User: The target is an ArsR family transcriptional regulator from Azospirillum, and the binder is a nanobody.

Target: MSMSDQVRRVFDADRRLTCLRILCEGGGRASSSTLEKSLRLFSFGRVDRASTNADVRWLAAAGLVETEELRPDLLAVTISARGERVARGEEFIEGVSRPSRD

Starting design: QVQLQESGGGLVQAGGSLRLSCAASGTISRFDIMGWYRQAPGKEREFVATITRSGSTNYADSVKGRFTISRDNAKNTVYLQMNSLKPEDTAVYYCAVLRFDRIGIDSEDIYWGQGTQVTVSS

Predicted starting complex, target first:
């Protein structure tokens, strides 16, 4: 694995954790549009809808969220109970960063 | 809609402190994410800090341990306490707020302030 692949994996893991935390703050459900905008504010300013949807689908495959396609490129995203535990640091999943302890 | 008023900027010597404030007013009274960004001359606007309604924070590595973001939900106001200021912190600081669109609306709800200048002399 190259050095650039390792760095990319860390950024991906941080971004995925941020998605889960945003969902928790929003009551467990948000559109991929809201997630995209929120990620830009959380310093992931180069994200777009496609990359956000890819993160969401990755999280769904890992069992951390459920998705419903509302229309092309727009997903409704609901965090699962396991996703909430990962967001709070109560469970670890490869590919999602652990939340910082203050 | 929403109006954002930043205050607290100014000129300070390196090692000093400043406290920025941003009060939101208008027809929208609650924001899920509030934050601070900055832009130095000739550079792109960069992330500084964000805080959620529940109090979860995120900081740029360059400011961790020196800056503290906080918010007063009753006053719809976000603060940035900036300690141990360095000349490289010199920038226009912008407040930003976001209200979550819960379902099915593809609209832009990010609101930006006009900015307040922070100048740190060496």
């Amino acid at each position: 694995m190259s050095m650039s692949d390792q760095v990319r994996r860390v950024f991906d893991a941080d971004r995925r954790l941020t998605c889960l935390r945003i969902l928790c703050e929003g009551g467990g459900r948000a559109s991929s549009s809201t997630l995209e905008k929120s990620l830009r504010l959380f310093s992931f300013g180069r994200v777009d809808r496609a990359s956000t949807n890819a993160d969401v689908r990755w999280l769904a495959a890992a069992g951390l969220v459920e998705t419903e396609e509302l229309r092309p490129d727009l997903l409704a995203v609901t965090i699962s109970a396991r996703g909430e535990r990962v967001a709070r640091g109560e469970e670890f999943i490869e590919g999602v960063s652990r939340p910082s302890r203050d | 809609q929403v109006q954002l008023q930043e205050s607290g900027g100014g000129l300070v010597q390196a090692g000093g402190s400043l406290r920025l404030s941003c009060a939101a007013s208008g027809t929208i009274s609650r924001f899920d994410i509030m934050g601070w960004y900055r832009q130095a001359p000739g550079k792109e606007r960069e992330f500084v800090a964000t805080i959620t309604r529940s109090g979860s924070t995120n900081y740029a590595d360059s400011v961790k341990g020196r800056f503290t973001i906080s918010r007063d939900n009753a006053k719809n106001t976000v603060y940035l306490q900036m300690n141990s200021l360095k000349p490289e912190d010199t920038a226009v600081y912008y407040c930003a707020v976001l209200r979550f669109d819960r379902i099915g609306i593809d609209s832009e709800d990010i609101y930006w302030g006009q900015g307040t200048q922070v100048t740190v002399s060496s």

How does the nanobody sit?

Reply: Every structure and outcome here comes from computer prediction rather than an assay. Numbering is sequential along each chain, and residues are the binder's unless marked as target.

I33 in CDR1, framework residues Y37 and F47, and L98 in CDR3 gather around target L41 and F42. In CDR2, T52 and S54 hydrogen-bond to target E25. CDR3 also lays F100 against target I22, E25, G26 and T34.

User: What does L98V do?

Reply: L98 rests against target K37, S38 and L41. The mutant scores below the start and has no reliable pose. Valine is probably too short to fill leucine's space.

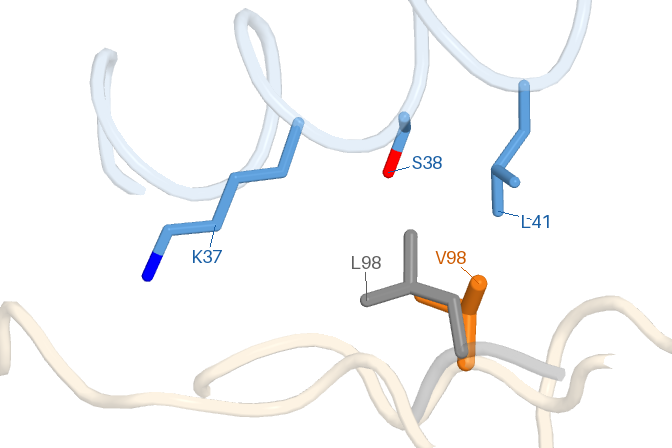
L98V beside target K37, S38 and L41, with the old side chain gray, the new one orange and target residues blue. Throughout, dashed lines are the polar contacts of just the one model drawn; a bond that most other predictions lack is treated as absent in the text.

User: And A96L with L98I?

Reply: A96 in CDR3 grazes target L41, which L98 also contacts. Predicted binding is weaker, and the placement is uncertain. Extra bulk at 96 or altered branching at 98 could spoil the fit.

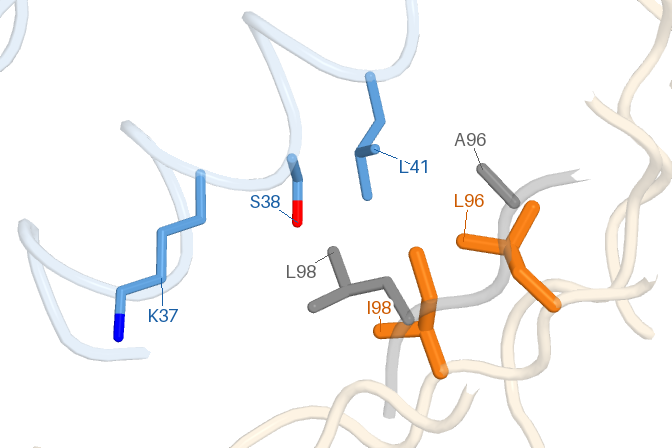
A96L and L98I near target K37, S38 and L41.

User: What about S56V with D106N?

Reply: S56 in CDR2 brushes target R21, while D106 in CDR3 skims target S33 and R71. Computed binding goes down. No dependable pose emerges, and those faint contacts don't explain the decline.

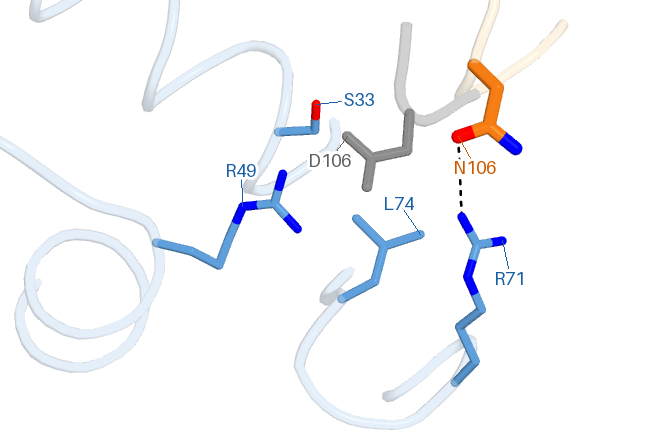
D106N with target S33, R49, R71 and L74.

User: How does S56L fare?

Reply: It replaces the same serine at the edge of target R21. The mutant scores above the start and becomes the working design. L56 packs against that arginine, perhaps because leucine reaches its hydrocarbon stem better than serine or valine can.

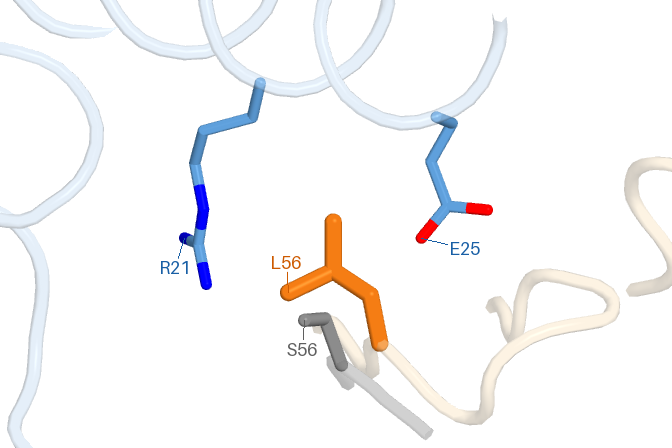
S56L near target R21 and E25.

User: What happens with I105V and E108D?

Reply: In CDR3, I105 has no lasting target contact, and E108 makes a backbone hydrogen bond with target K37. The pair is predicted to be advantageous and is carried forward. V105 only grazes target S31 and S33, and D108 stays unengaged, so the contacts leave the gain unexplained.

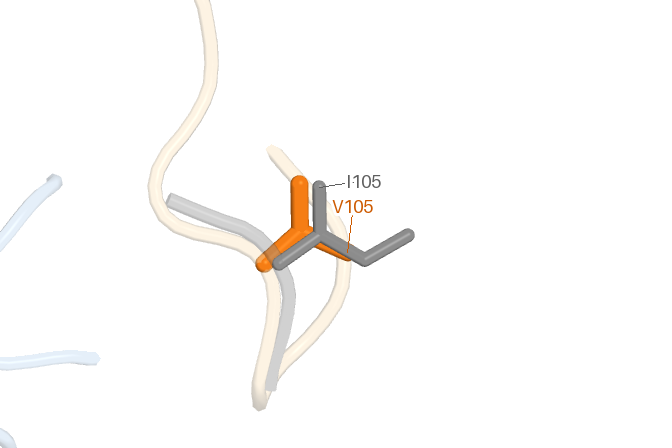
I105V, with no target residue close enough to draw.

User: And D32Y with I33Y?

Reply: D32 makes no persistent contact, whereas I33 nestles against target S38, L41 and F42. Predicted binding is far weaker than the working design's, with no reliable pose. Tyrosine may be too large at 33, though D32Y could contribute.

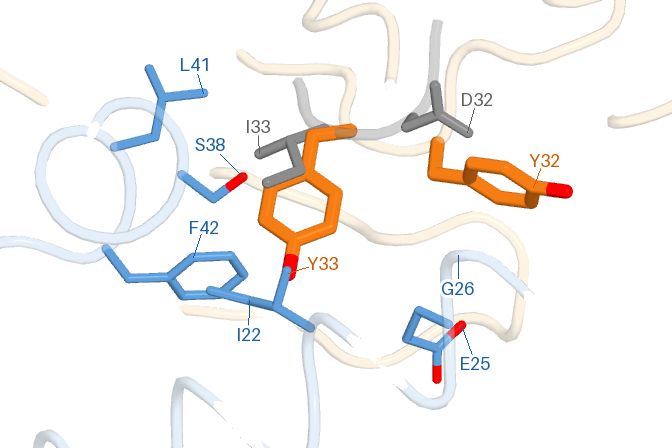
D32Y and I33Y with target I22, E25, G26, S38, L41 and F42.

User: What do T50I and A96D do?

Reply: T50 in CDR2 lies against target L41 and F42, and A96 just reaches target L41. The pair is predicted to destabilize the complex greatly, leaving its arrangement uncertain. Burying a charge beside a leucine is a plausible cost, but neither substitution is isolated.

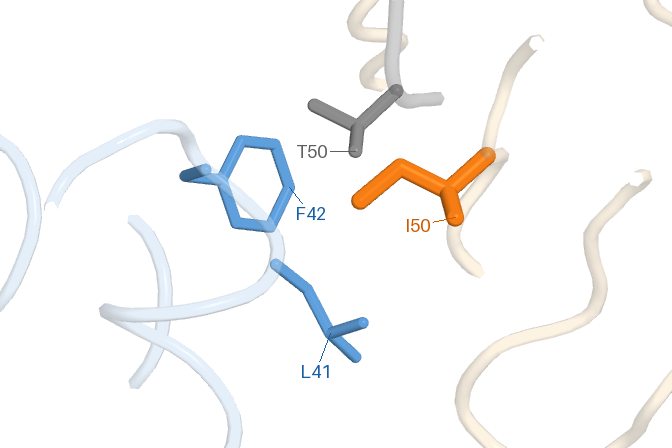
T50I beside target L41 and F42.

User: How about D109W?

Reply: D109 in CDR3 lightly touches target K37. Computed binding drops steeply, and no convincing pose remains. Tryptophan may crowd the loop while removing a charge that complements the lysine.

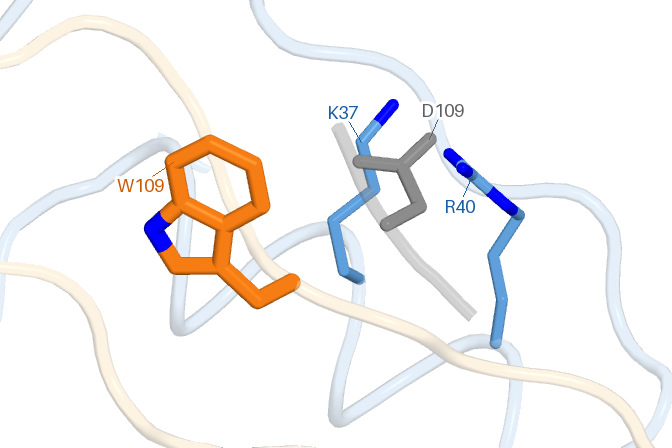
D109W near target K37 and R40.

User: And G104I?

Reply: G104 in CDR3 forms a backbone hydrogen bond with target R71. The mutant scores below the working design. I104 contacts target A30, S31, L70 and A76, but that bond disappears and I103 loses its packing against target A30 and S31. The new side chain seems to displace its neighbor.

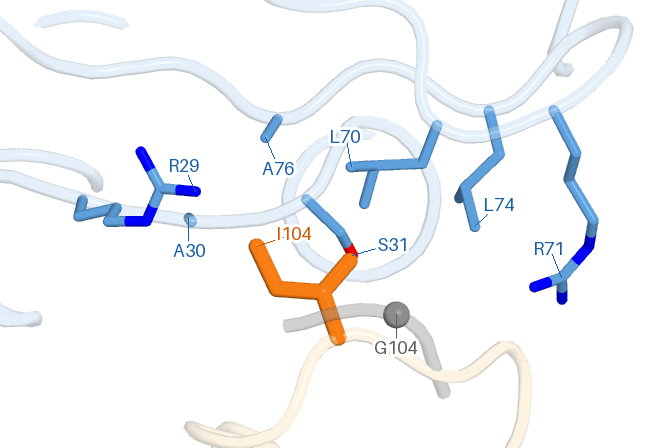
G104I among target R29, A30, S31, L70, R71, L74 and A76.

User: What does L98R do?

Reply: L98 still sits against target K37, S38 and L41. Arginine is predicted to be highly damaging, with no trustworthy pose. It probably puts positive charge into a snug, partly nonpolar site beside a lysine. Given the valine result, both shape and chemistry appear to matter.

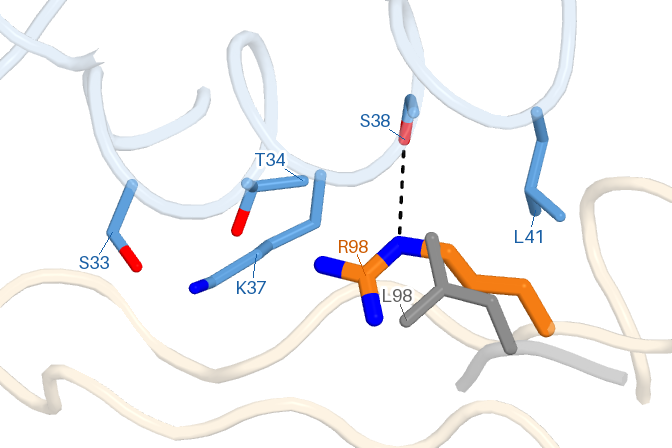
L98R with target S33, T34, K37, S38 and L41.

User: What about N58Y with D108H?

Reply: N58 in CDR2 leans on target F42, and D108 has no regular partner. Predicted binding is much stronger, so both substitutions join the working design. Y58 spans target R21 and F42, and H108 makes a backbone hydrogen bond with target K37. I103 gains packing against target A76, as does framework W112 against target L41. Meanwhile L56 stops packing against target R21, and G104 and D106 lose hydrogen bonds to target R71 and S33, respectively. The aromatic ring's broader coverage may help, but the credit cannot be divided.

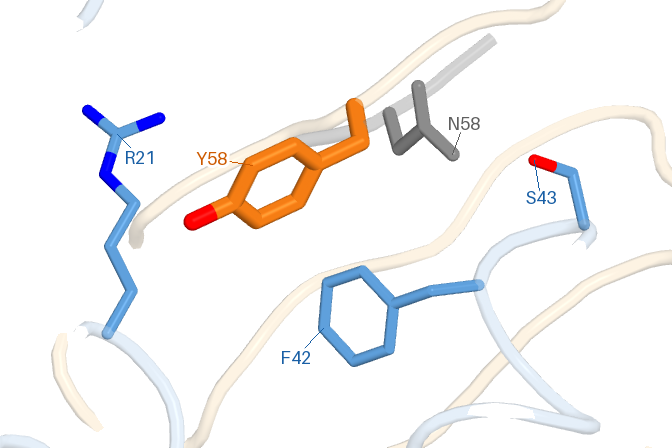
N58Y beside target R21, F42 and S43.

User: How do T50I and T57I fare?

Reply: T50 now only brushes target L41 and F42, and T57 has no stable contact. The mutant scores far below the working design. I50 presses on both target residues, while I57 stays unengaged. D101 and D106 gain polar contacts, but I33 and F47 lose their packing against target F42. Isoleucine at 50 may crowd them out, although it never appears alone.

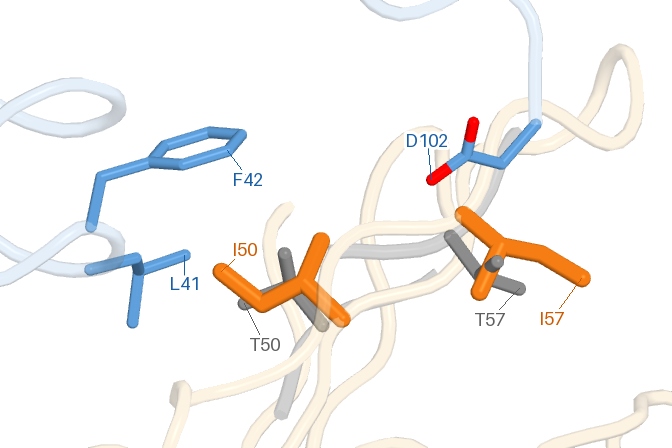
T50I and T57I with target L41, F42 and D102.

User: And T52K with F100G?

Reply: T52 hydrogen-bonds to target E25, and F100 covers target I22, E25, G26 and T34. Computed binding falls sharply, with no settled pose. Losing the ring, the threonine's hydrogen bond or both could be responsible.

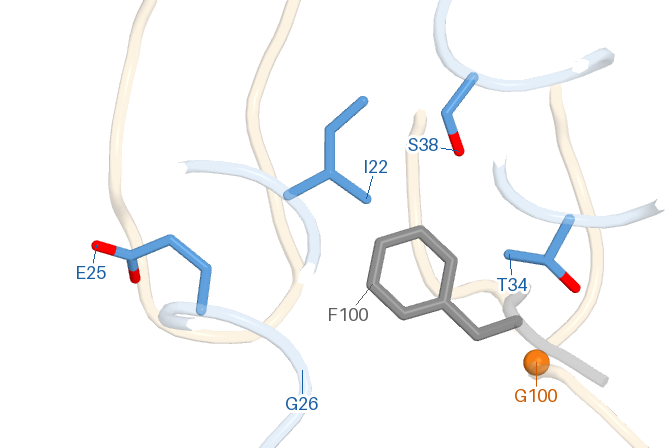
F100G near target I22, E25, G26, T34 and S38.

User: What happens with D101P and D109S?

Reply: D101 in CDR3 hydrogen-bonds to target S31 and T34, including a backbone bond to the latter. D109 now forms a salt bridge with target K37. The pair is predicted to be severely damaging, and the pose is unresolved. Proline lacks a backbone NH and serine lacks a charge, so both polar attachments may fail.

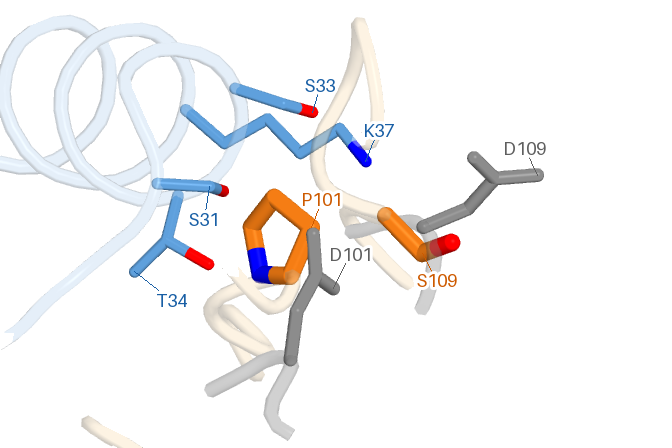
D101P and D109S laid onto the earlier design's pose, with target S31, S33, T34 and K37.

User: How about F100Y?

Reply: The F100 ring lies across target I22, E25, G26 and T34. Predicted binding is much weaker. Y100 touches the same residues, and T50 and L56 gain packing. However, R53 loses its backbone hydrogen bond to target E25, D101 its bond to target S31, and W112 its packing against target L41. Accommodating the hydroxyl may shift the whole interface.

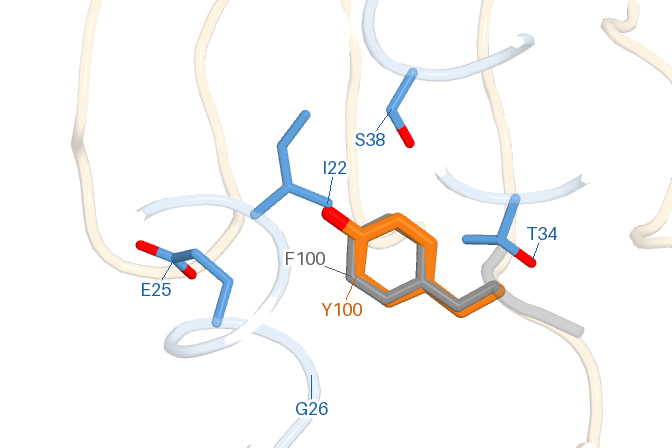
F100Y against target I22, E25, G26, T34 and S38.

User: And S107G?

Reply: S107 in CDR3 makes glancing contact with target K37. The substitution is predicted to destabilize the complex. G107 has no lasting contact. D101 and D106 gain salt bridges to target K37, and D106 bonds to target S33, but hydrogen bonds from D101 to target S31 and T34 and from R53 to target E25 are lost. Glycine's flexibility may let the loop rearrange.

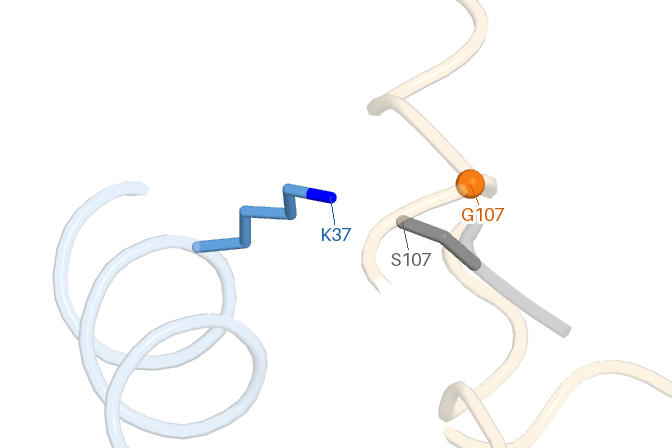
S107G near target K37.

User: What about I33E with I103Q?

Reply: I33 fits against target S38, L41 and F42, while I103 in CDR3 lies along target R29, A30, S31 and A76. Computed binding goes down steeply, and the nanobody cannot be placed reliably. Both sites probably suit nonpolar side chains, and a charge beside target L41 and F42 could be especially costly, but the two effects cannot be separated.

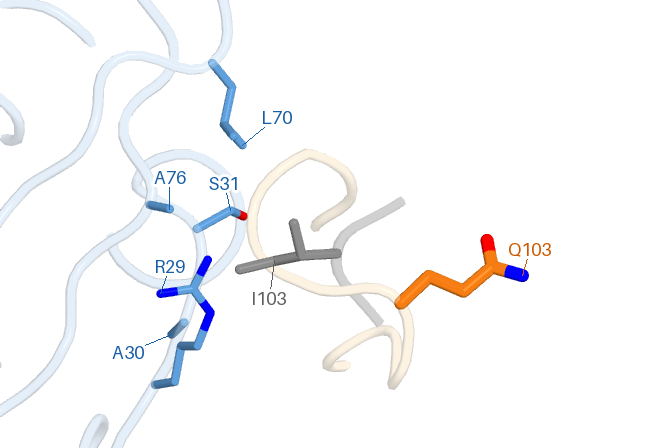
I103Q laid onto the earlier design's pose, with target R29, A30, S31, L70 and A76.

User: What does D101E do?

Reply: D101 holds target S31 and T34 through hydrogen bonds. The mutant scores below the working design. E101 merely grazes target T34, and H108, D109 and I110 lose interactions with target K37, though L56, G104 and D106 gain contacts elsewhere. Since the charge is unchanged, the extra length is the likely problem.

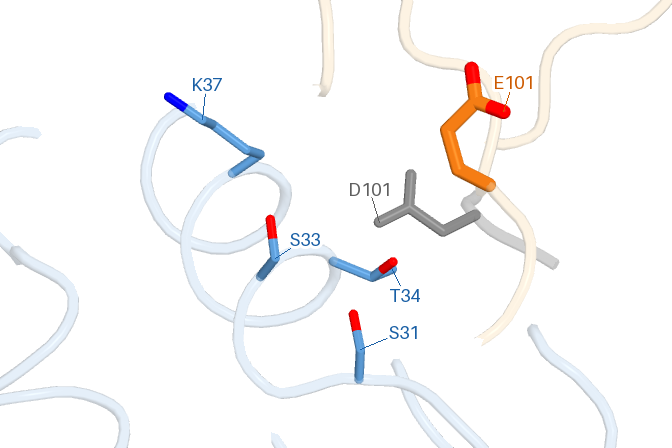
D101E with target S31, S33, T34 and K37.

User: Which design is best overall?

Reply: It is the working design carrying S56L, N58Y, I105V and E108H, the last by way of D108. It scores far above the start, and its interface is predicted with confidence.

Final design: QVQLQESGGGLVQAGGSLRLSCAASGTISRFDIMGWYRQAPGKEREFVATITRSGLTYYADSVKGRFTISRDNAKNTVYLQMNSLKPEDTAVYYCAVLRFDRIGVDSHDIYWGQGTQVTVSS

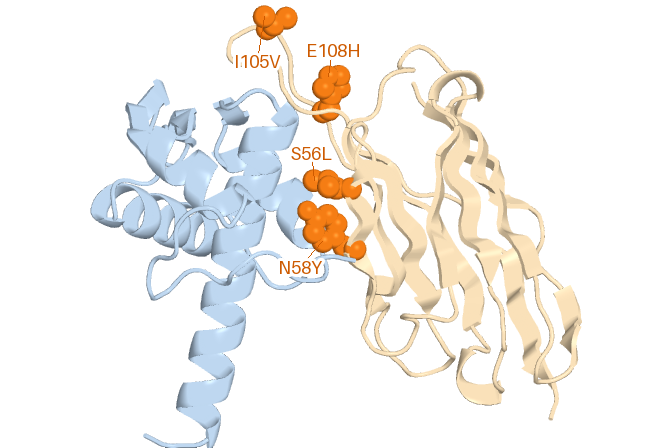
The final complex, with the target pale blue, the binder pale orange and side chains that differ from the start as orange spheres.

User: What does this target want from a binder?

Reply: The predictions favor closely fitted nonpolar and aromatic side chains around target L41 and F42, supplied by I33, Y37, F47, L98, I110 and W112. They favor phenylalanine at 100, and I103 against target R29 to S31. The polar contacts appear to suit short side chains: T52 and S54 for target E25, D101 for target S31 and T34, and D109 for target K37.

Room for larger residues seems to lie near target R21, where leucine at 56 is favored, as is tyrosine at 58 when paired with H108.

The predictions disfavor shortening or charging L98, adding a hydroxyl to F100, lengthening D101, putting bulk at 104 or 109, and placing glycine at 107. Tyrosine or glutamate at 33, isoleucine at 50 and glutamine at 103 also look risky, though that evidence comes only from paired substitutions.